The target is a nitroreductase family protein from Paenibacillaceae.

Target sequence: MKLADYLMDWRNVTQFQDRPVARELVLEVLNDAVWAPNHGLREPWRFVYVDQEGMQAMRQLQQPSPAHLLIIAKEDEDPHRRDEDLAAVCCLVANFELLAREKRLGTRRSMPDWIYDPELRKRFGIRPNERIAVVLDLGHIDPAADGTPAAADRISLELL

Starting nanobody (VHH), numbered sequentially along the chain: QVQLAESGGGLVQAGGSLRLSCAASGRDASEYNMGWFRQAPGKERDFVAGILASTGKTYYADSVKGRFTITRDNYKNTLYLQMDSLKPEDTAVYYCKGIRVDPRTWDTISVWGQGTLVTVSS

This is the structural model for those sequences.
């Protein structure tokens, strides 16, 4: 089993603690994440933090989670810039997920079919020149250190 | 909105030192992540160094690591870049940048200074 497989499993959390996620914690992580590389320094992203009203809709759209963050990509009319901007948004998402783990904030990343639904785009304030790039379900996770020897034994780092 | 003003640029011989300053003024200036970028003639604006508002952790481009030091005085809302062992390839306009996610709107806010020229002669 490769180290990358363990890292991918760990990052895409399947179970969150039954505990609220503080809005300020998400902002703190996101503030650090926006240093992501982006061509032309266009910063082609926007964010929608799902509030209490939106949480009712999310219960019908996503697996249960204490919080949801929509990562929005701005879509340039020039196809080349659009590709560069989407790449920058992906870098931002990667930064966010790594930085969130340092604070034991887990993420469940998805691109579900509903992100293309015109009525839901309108409900979440998505503009015609934008798209939802990724839906992040957010929640606190159990401490990385567990007492289970089998889990610790399955993760090793070896040089060839 | 926050305004940024750089100072401290100038002409210096290779091997010399300069200290750049970036004064941040305006509401919530202390909440911005701050950093330095530079633009050599005919090139794109490149990252030099940054400091996170949340932790104070610093980051450097490989080309300046060990020679440049970024610091921040939160009382004065001033960002510094100490540049030692300067090389001719460090010649550029140096820009201060602040970036923040607005907690009210969740929009990204970026602000730039007007830049200060650093010329390193051989």
């Amino acid at each position: 089993m490769k180290l990358a497989d363990y890292l991918m499993d760990w990052r895409n959390v399947t179970q969150f603690q039954d505990r609220p996620v503080a809005r300020e914690l998400v902002l703190e992580v996101l503030n650090d994440a926006v240093w992501a590389p982006n061509h032309g320094l266009r910063e082609p992203w926007r964010f929608v933090y799902v509030d209490q009203e939106g949480m009712q809709a999310m219960r019908q759209l996503q697996q249960p989670s204490p919080a949801h963050l929509l990562i929005i990509a701005k879509e340039d009319e020039d196809p080349h810039r659009r590709d560069e901007d989407l790449a920058a948004v992906c870098c931002l998402v990667a930064n966010f997920e790594l930085l969130a783990r340092e604070k034991r904030l887990g993420t469940r990343r998805s691109m579900p079919d509903w992100i293309y639904d015109p009525e839901l785009r309108k409900r979440f304030g998505i503009r015609p020149n934008e798209r939802i790039a990724v839906v992040l379900d957010l929640g606190h996770i159990d401490p990385a250190a567990d007492g289970t020897p089998a889990a610790a034994d399955r993760i090793s780092l070896e040089l060839l | 909105q926050v305004q940024l003003a750089e100072s401290g640029g100038g002409l210096v011989q290779a091997g010399g030192s300069l200290r750049l300053s970036c004064a941040a003024s305006g509401r919530d200036a202390s909440e911005y992540n701050m950093g330095w970028f530079r633009q050599a003639p005919g090139k794109e604006r490149d990252f030099v160094a940054g400091i996170l508002a949340s932790t104070g952790k610093t980051y450097y481009a490989d080309s300046v690591k060990g020679r440049f030091t970024i610091t921040r005085d939160n009382y004065k809302n001033t960002l510094y870049l100490q540049m030692d062992s300067l090389k001719p390839e460090d010649t550029a306009v140096y820009y201060c940048k602040g970036i923040r996610v607005d907690p009210r709107t969740w929009d990204t806010i970026s602000v730039w200074g007007q830049g200060t020229l650093v010329t390193v002669s051989s």

All structures and mutational effects described here are computed predictions, not experimental measurements.

## Mutant 1: Trp106Tyr/Thr108Tyr

In the binder's CDR3, Trp106 lies against target Arg23, Val26, Leu27, Leu30, Phe47, Tyr49 and Leu69, while Thr108 hydrogen-bonds to target Trp45. With tyrosine at both positions, the mutant underperforms the starting design in silico. Tyr106 keeps the same neighbours and adds hydrogen bonds to the target backbone; Tyr108 packs more widely and bonds to target Glu43 instead of Trp45. These gains may not compensate for the smaller ring at 106 or the lost bond.

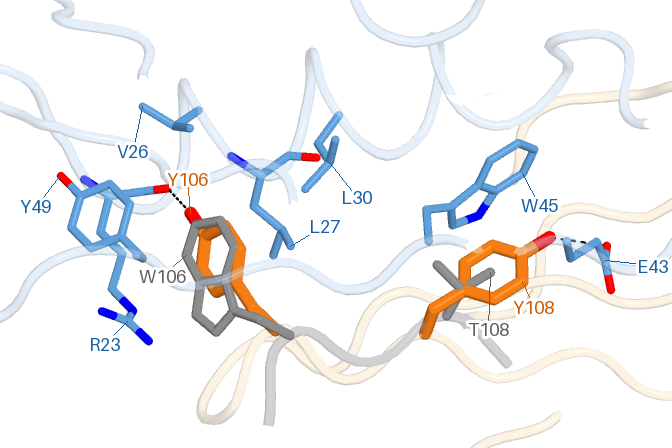
Trp106Tyr/Thr108Tyr, with old side chains in gray, new ones in orange and target residues, including Leu27, Glu43 and Trp45, in blue. Only one of the repeated predictions is pictured each time, with dashes for its possible hydrogen bonds; a bond that most other predictions lack is treated as absent in the text.

## Mutant 2: Arg100His/Ser110His

Also in CDR3, Arg100 grazes target Asn31 and Ser110 hydrogen-bonds to target Glu43. The incumbent, still the starting design, outperforms this mutant in silico. Both histidines hydrogen-bond to those respective partners, but contacts disappear elsewhere, including that of binder Trp106 with target Phe47. Accommodating the rings may displace the loop.

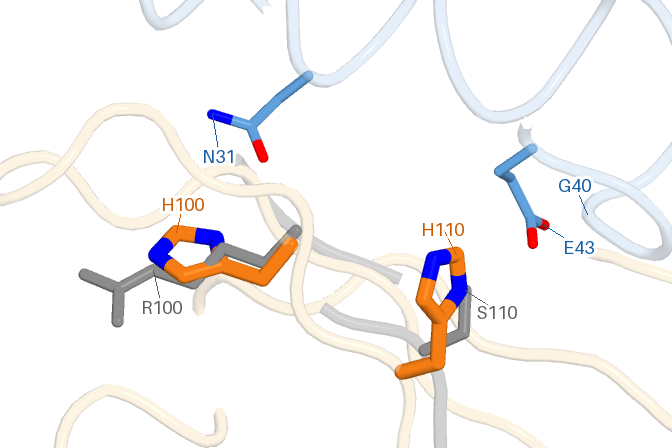
Arg100His/Ser110His beside target Asn31, Gly40 and Glu43.

## Mutant 3: Lys97Ile/Asp102Glu

CDR3 residue Lys97 forms a salt bridge with target Glu43, and Asp102 only brushes target Leu27. The mutant outperforms the incumbent in silico and replaces it. Ile97 packs against target Trp35, Glu102 has no stable partner, and binder Thr108 gains contact with Glu43. Nonpolar packing may be worth more here than the salt bridge, although neither mutation is tested alone.

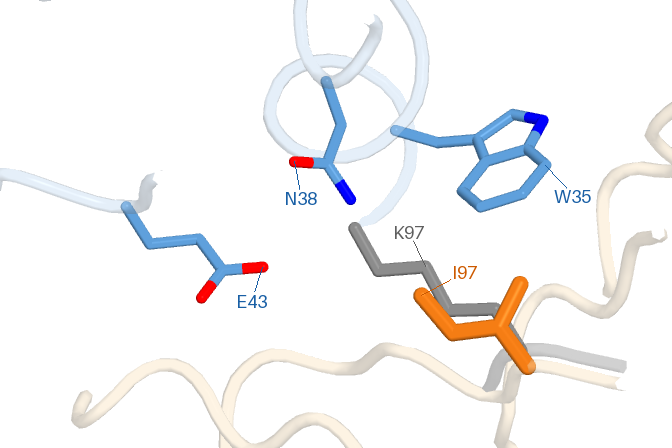
Lys97Ile with target Trp35, Asn38 and Glu43.

## Mutant 4: Met34Ile/Thr108Arg

Met34 in CDR1 scarcely reaches target Trp35, whereas Thr108 touches target Glu43 and bonds to Trp45. In silico, the pair underperforms by a wide margin. Arg108 rests against target Val34 and Trp45 without the hydrogen bond. A long, charged side chain plausibly suits this partly nonpolar site poorly, though Ile34, still marginal to the interface, could also contribute.

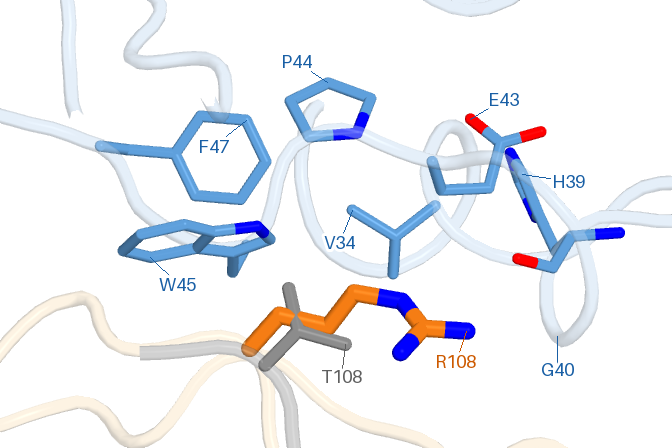
Thr108Arg among target residues including Val34, Glu43, Trp45 and Phe47.

## Mutant 5: Ile51Leu/Arg100Tyr

Ile51 in CDR2 and Arg100 in CDR3 make only glancing contact with target Trp35 and Asn31, respectively. This mutant underperforms the incumbent in silico. The new side chains remain just as peripheral, so the contacts do not explain the result.

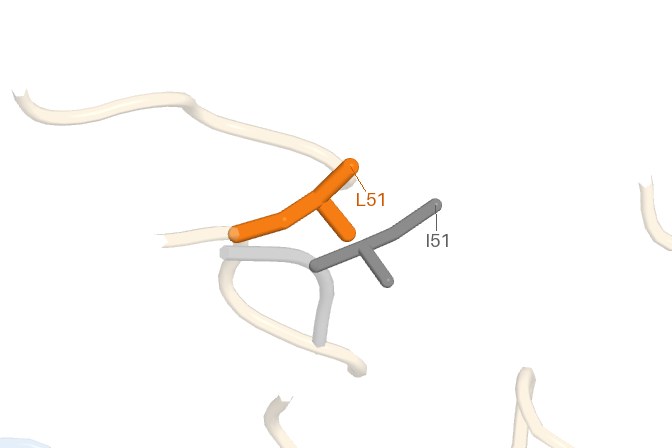
Ile51Leu, with no target residue near enough to draw.

## Mutant 6: Gly35Asp/Ser54Trp

The binder's Gly35, in CDR1, lies at the edge of target Trp35, and Ser54 in CDR2 hydrogen-bonds to target Asp32. The mutant underperforms severely in silico. It cannot be placed reliably on the target, so its contacts are unknown. Burying a charge at 35, or replacing a small hydrogen-bonding group with a bulky ring at 54, could be responsible.

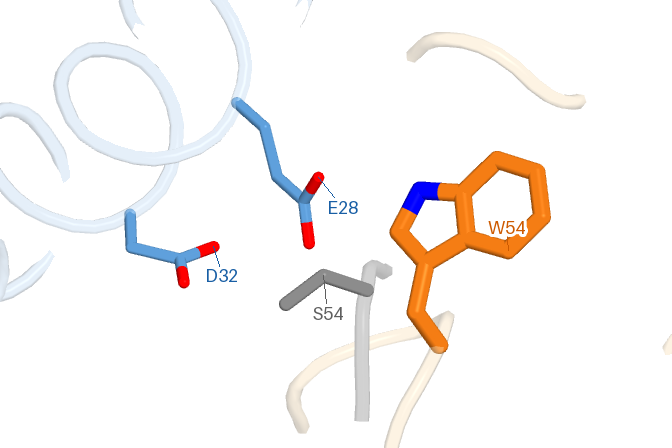
Ser54Trp superimposed on the incumbent's pose, near target Glu28 and Asp32.

## Mutant 7: Gly50Asn/Leu52Gly

Within CDR2, Gly50 hardly meets target Trp35, while Leu52 covers both target Asp32 and Trp35. The incumbent outperforms this combination in silico. Asn50 now packs against Trp35, but Gly52 retains only a trace of contact with Asp32. Losing the leucine's nonpolar surface may outweigh the gains, which include a hydrogen bond from binder Asn33 to Asp32.

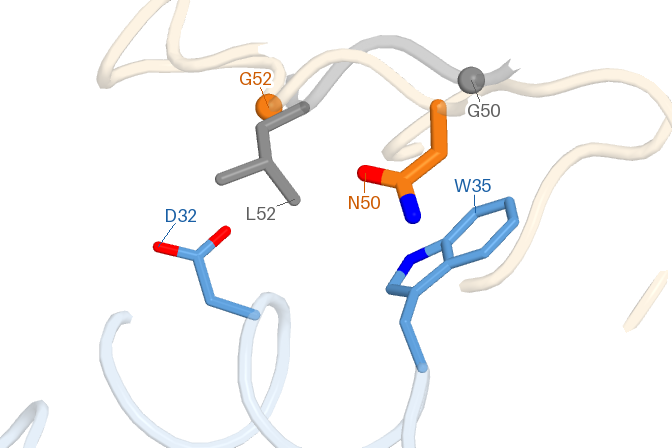
Gly50Asn/Leu52Gly next to target Asp32 and Trp35.

## Mutant 8: Asn33Trp/Tyr59Trp

Asn33 in CDR1 hydrogen-bonds to the backbone of target Asn31 and, like Tyr59 in CDR2, contacts target Trp35. The double tryptophan mutant greatly underperforms in silico. Both rings touch Trp35, but the backbone bond is gone and binder Ile99 loses its own contact with Trp35. Crowding and the missing polar anchor are both plausible causes.

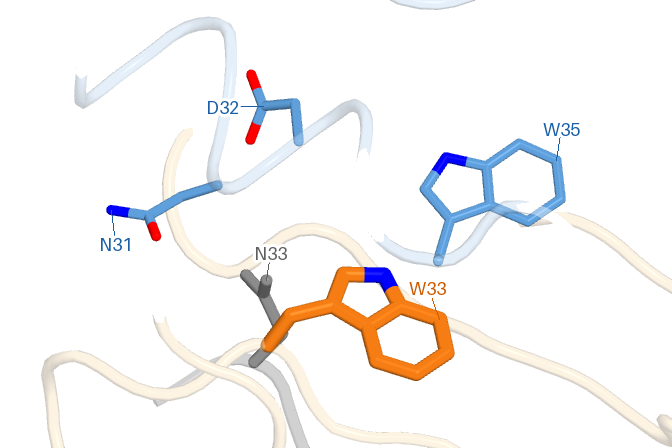
Asn33Trp with target Asn31, Asp32 and Trp35.

## Mutant 9: Ile97Leu/Ile99Leu

In CDR3, Ile97 touches target Trp35, and Ile99 lies against target Val34, Trp35 and Glu43. In silico, the mutant performs about as well as the incumbent, which is retained. Leu99 keeps the same partners, while Leu97 largely withdraws from Trp35. These positions appear to tolerate a change in aliphatic shape.

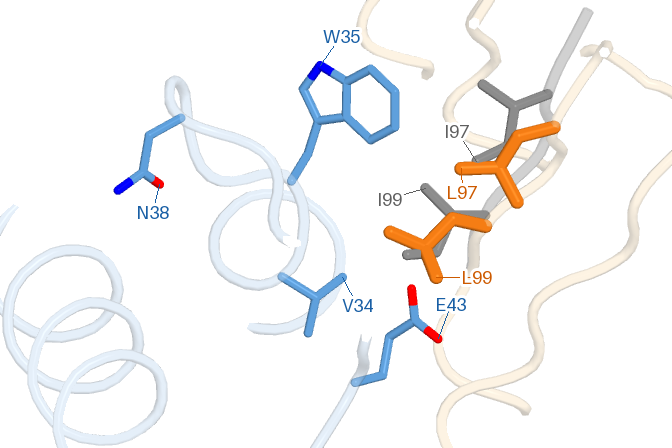
Ile97Leu/Ile99Leu beside target Val34, Trp35, Asn38 and Glu43.

## Mutant 10: Tyr59Glu/Thr105Ile

Binder Tyr59 rests on target Trp35, while Thr105 in CDR3 has no persistent target contact. This pair outperforms in silico and becomes the incumbent. Glu59 makes no lasting contact, Ile105 merely skims target Phe47, and binder Ile97 leaves Trp35. Elsewhere in CDR3, however, Trp106 gains a backbone-to-backbone hydrogen bond with Phe47, Pro103 meets target Leu27, and Asp107 meets target Arg46. The benefit may be indirect, with the loop settling against the target's strand, and cannot be assigned to either mutation.

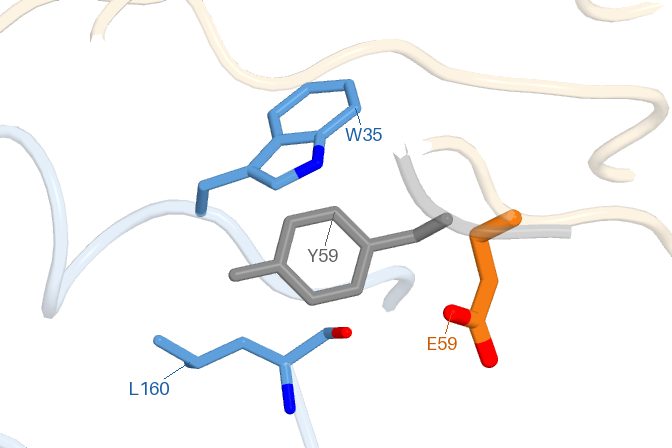
Tyr59Glu with target Trp35 and Leu160.

## Mutant 11: Glu59Tyr/Trp106Phe

Binder Glu59, which has no steady partner, reverts to tyrosine, and phenylalanine replaces Trp106, which spans the target's helix and strands. The result underperforms the incumbent in silico. Tyr59 regains target Trp35, but Phe106 loses target Leu69 and Phe47, including the backbone bond. The incumbent's salt bridge between binder Asp107 and target Lys74 also disappears. The smaller ring probably underfills the site, though the reversion may share the cost.

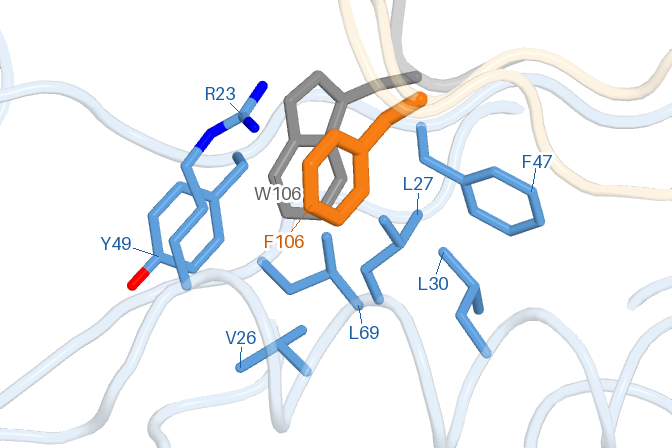
Trp106Phe among target Arg23, Val26, Leu27, Leu30, Phe47, Tyr49 and Leu69.

## Mutant 12: Trp106Phe/Thr108Val

The same mutation of Trp106 is now paired with removal of the Thr108 hydroxyl, at a residue that bonds to target Trp45 and touches Glu43. In silico, the incumbent again outperforms the mutant. Phe106 sheds the same contacts, Val108 touches target Phe47 instead, and binder Asp107 loses target Arg46 and Lys74. The recurring losses suggest that tryptophan helps hold the loop against the strand, although its effect is not isolated.

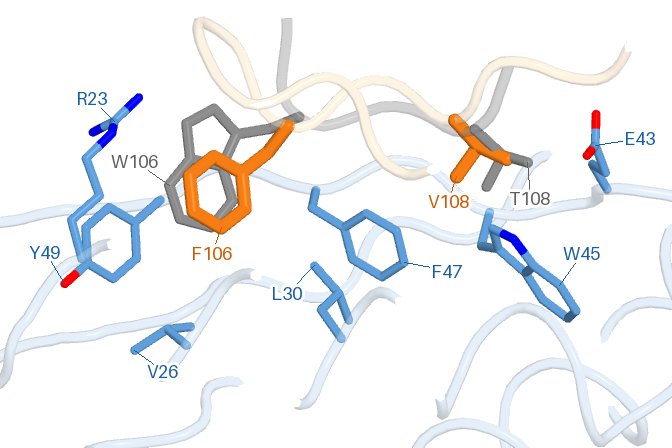
Trp106Phe/Thr108Val with target residues including Leu30, Glu43, Trp45 and Phe47.

## Mutant 13: Asn33Phe/Ser110Asn

Binder Asn33 bonds to the backbone of target Asn31 and touches Trp35; binder Ser110 bonds to target Glu43. This mutant underperforms heavily in silico. Asn110 preserves the Glu43 bond and Phe33 still touches Trp35, but target Asn31 loses its hydrogen bonds to both position 33 and binder Glu31. As in mutant 8, an aromatic ring seems a poor substitute for the small amide.

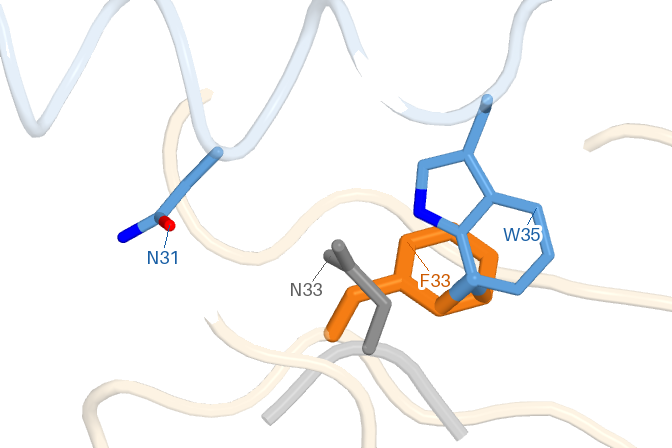
Asn33Phe beside target Asn31 and Trp35.

## Mutant 14: Arg100Ser/Val101Asp

In CDR3, Arg100 lightly touches target Asn31, while Val101 nestles against target Leu30, Asn31 and Val34 and bonds to Asn31 through its backbone. The incumbent far outperforms the mutant in silico. No dependable binding arrangement emerges. A carboxylate on this nonpolar helix face is a likely cause, though Ser100 cannot be excluded.

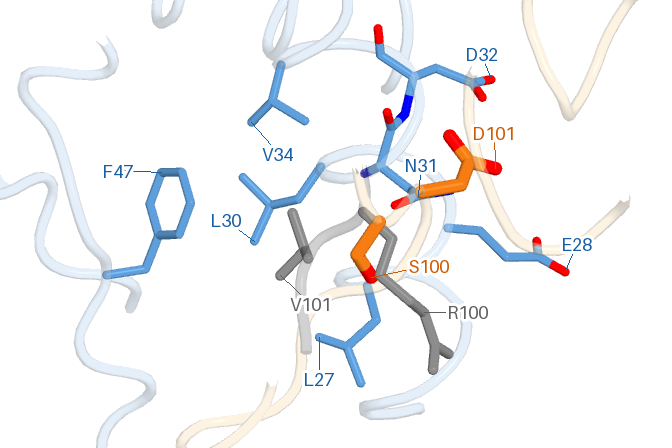
Arg100Ser/Val101Asp overlaid on the incumbent's pose, near target residues including Leu30, Asn31 and Val34.

## Mutant 15: Pro103Leu/Ser110Val

CDR3 residue Pro103 sits against target Leu27, and Ser110 hydrogen-bonds to target Glu43. In silico, this combination underperforms by a large margin. Leu103 additionally reaches target Arg23, whereas Val110 touches Glu43 without bonding to it. Loss of the proline's rigidity, of the glutamate's polar partner, or of both may account for the decline.

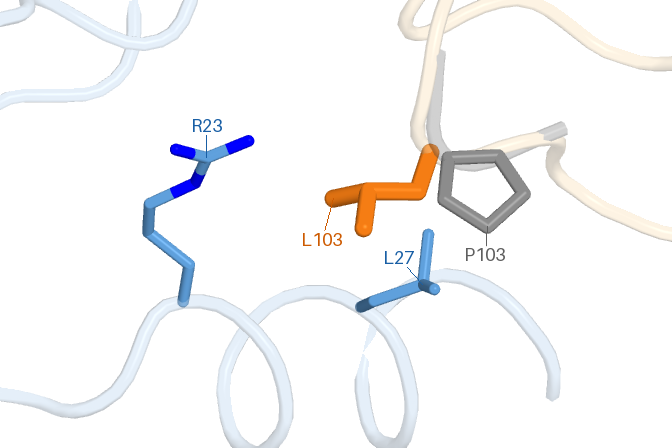
Pro103Leu with target Arg23 and Leu27.

## What the target wants from a binder

The best design overall is mutant 10, which carries Tyr59Glu/Lys97Ile/Asp102Glu/Thr105Ile. It outperforms the starting nanobody in silico, and its interface is predicted with confidence.

Final sequence: QVQLAESGGGLVQAGGSLRLSCAASGRDASEYNMGWFRQAPGKERDFVAGILASTGKTEYADSVKGRFTITRDNYKNTLYLQMDSLKPEDTAVYYCIGIRVEPRIWDTISVWGQGTLVTVSS

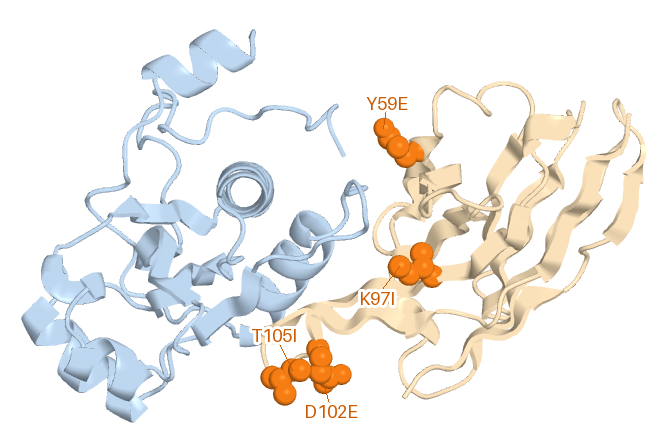
The final complex, with the target in pale blue, the binder in pale orange and side chains that differ from the start as orange spheres.

The predictions favor an interface carried mainly by CDR3, although paired mutations make each positional preference an inference. Binder position 106 is best served by tryptophan, reaching from the target's helix to Phe47 and Leu69. Binder Val101 and Pro103 supply compact nonpolar surfaces along that helix, and aliphatic side chains at 52 and 99 cover target Trp35.

Around this core, the models favor small polar residues: binder Asn33, Ser54, Thr108 and Ser110 hydrogen-bond to target Asn31, Asp32, Trp45 and Glu43, respectively, while binder Asp107 pairs with target Lys74. Both improvements leave these binder residues in place and alter more peripheral ones. The predictions argue against smaller rings at 106, glycine at 52, aspartate at 35 or 101, and bulky or nonpolar replacements for the small hydrogen-bonding side chains, even when these add contacts.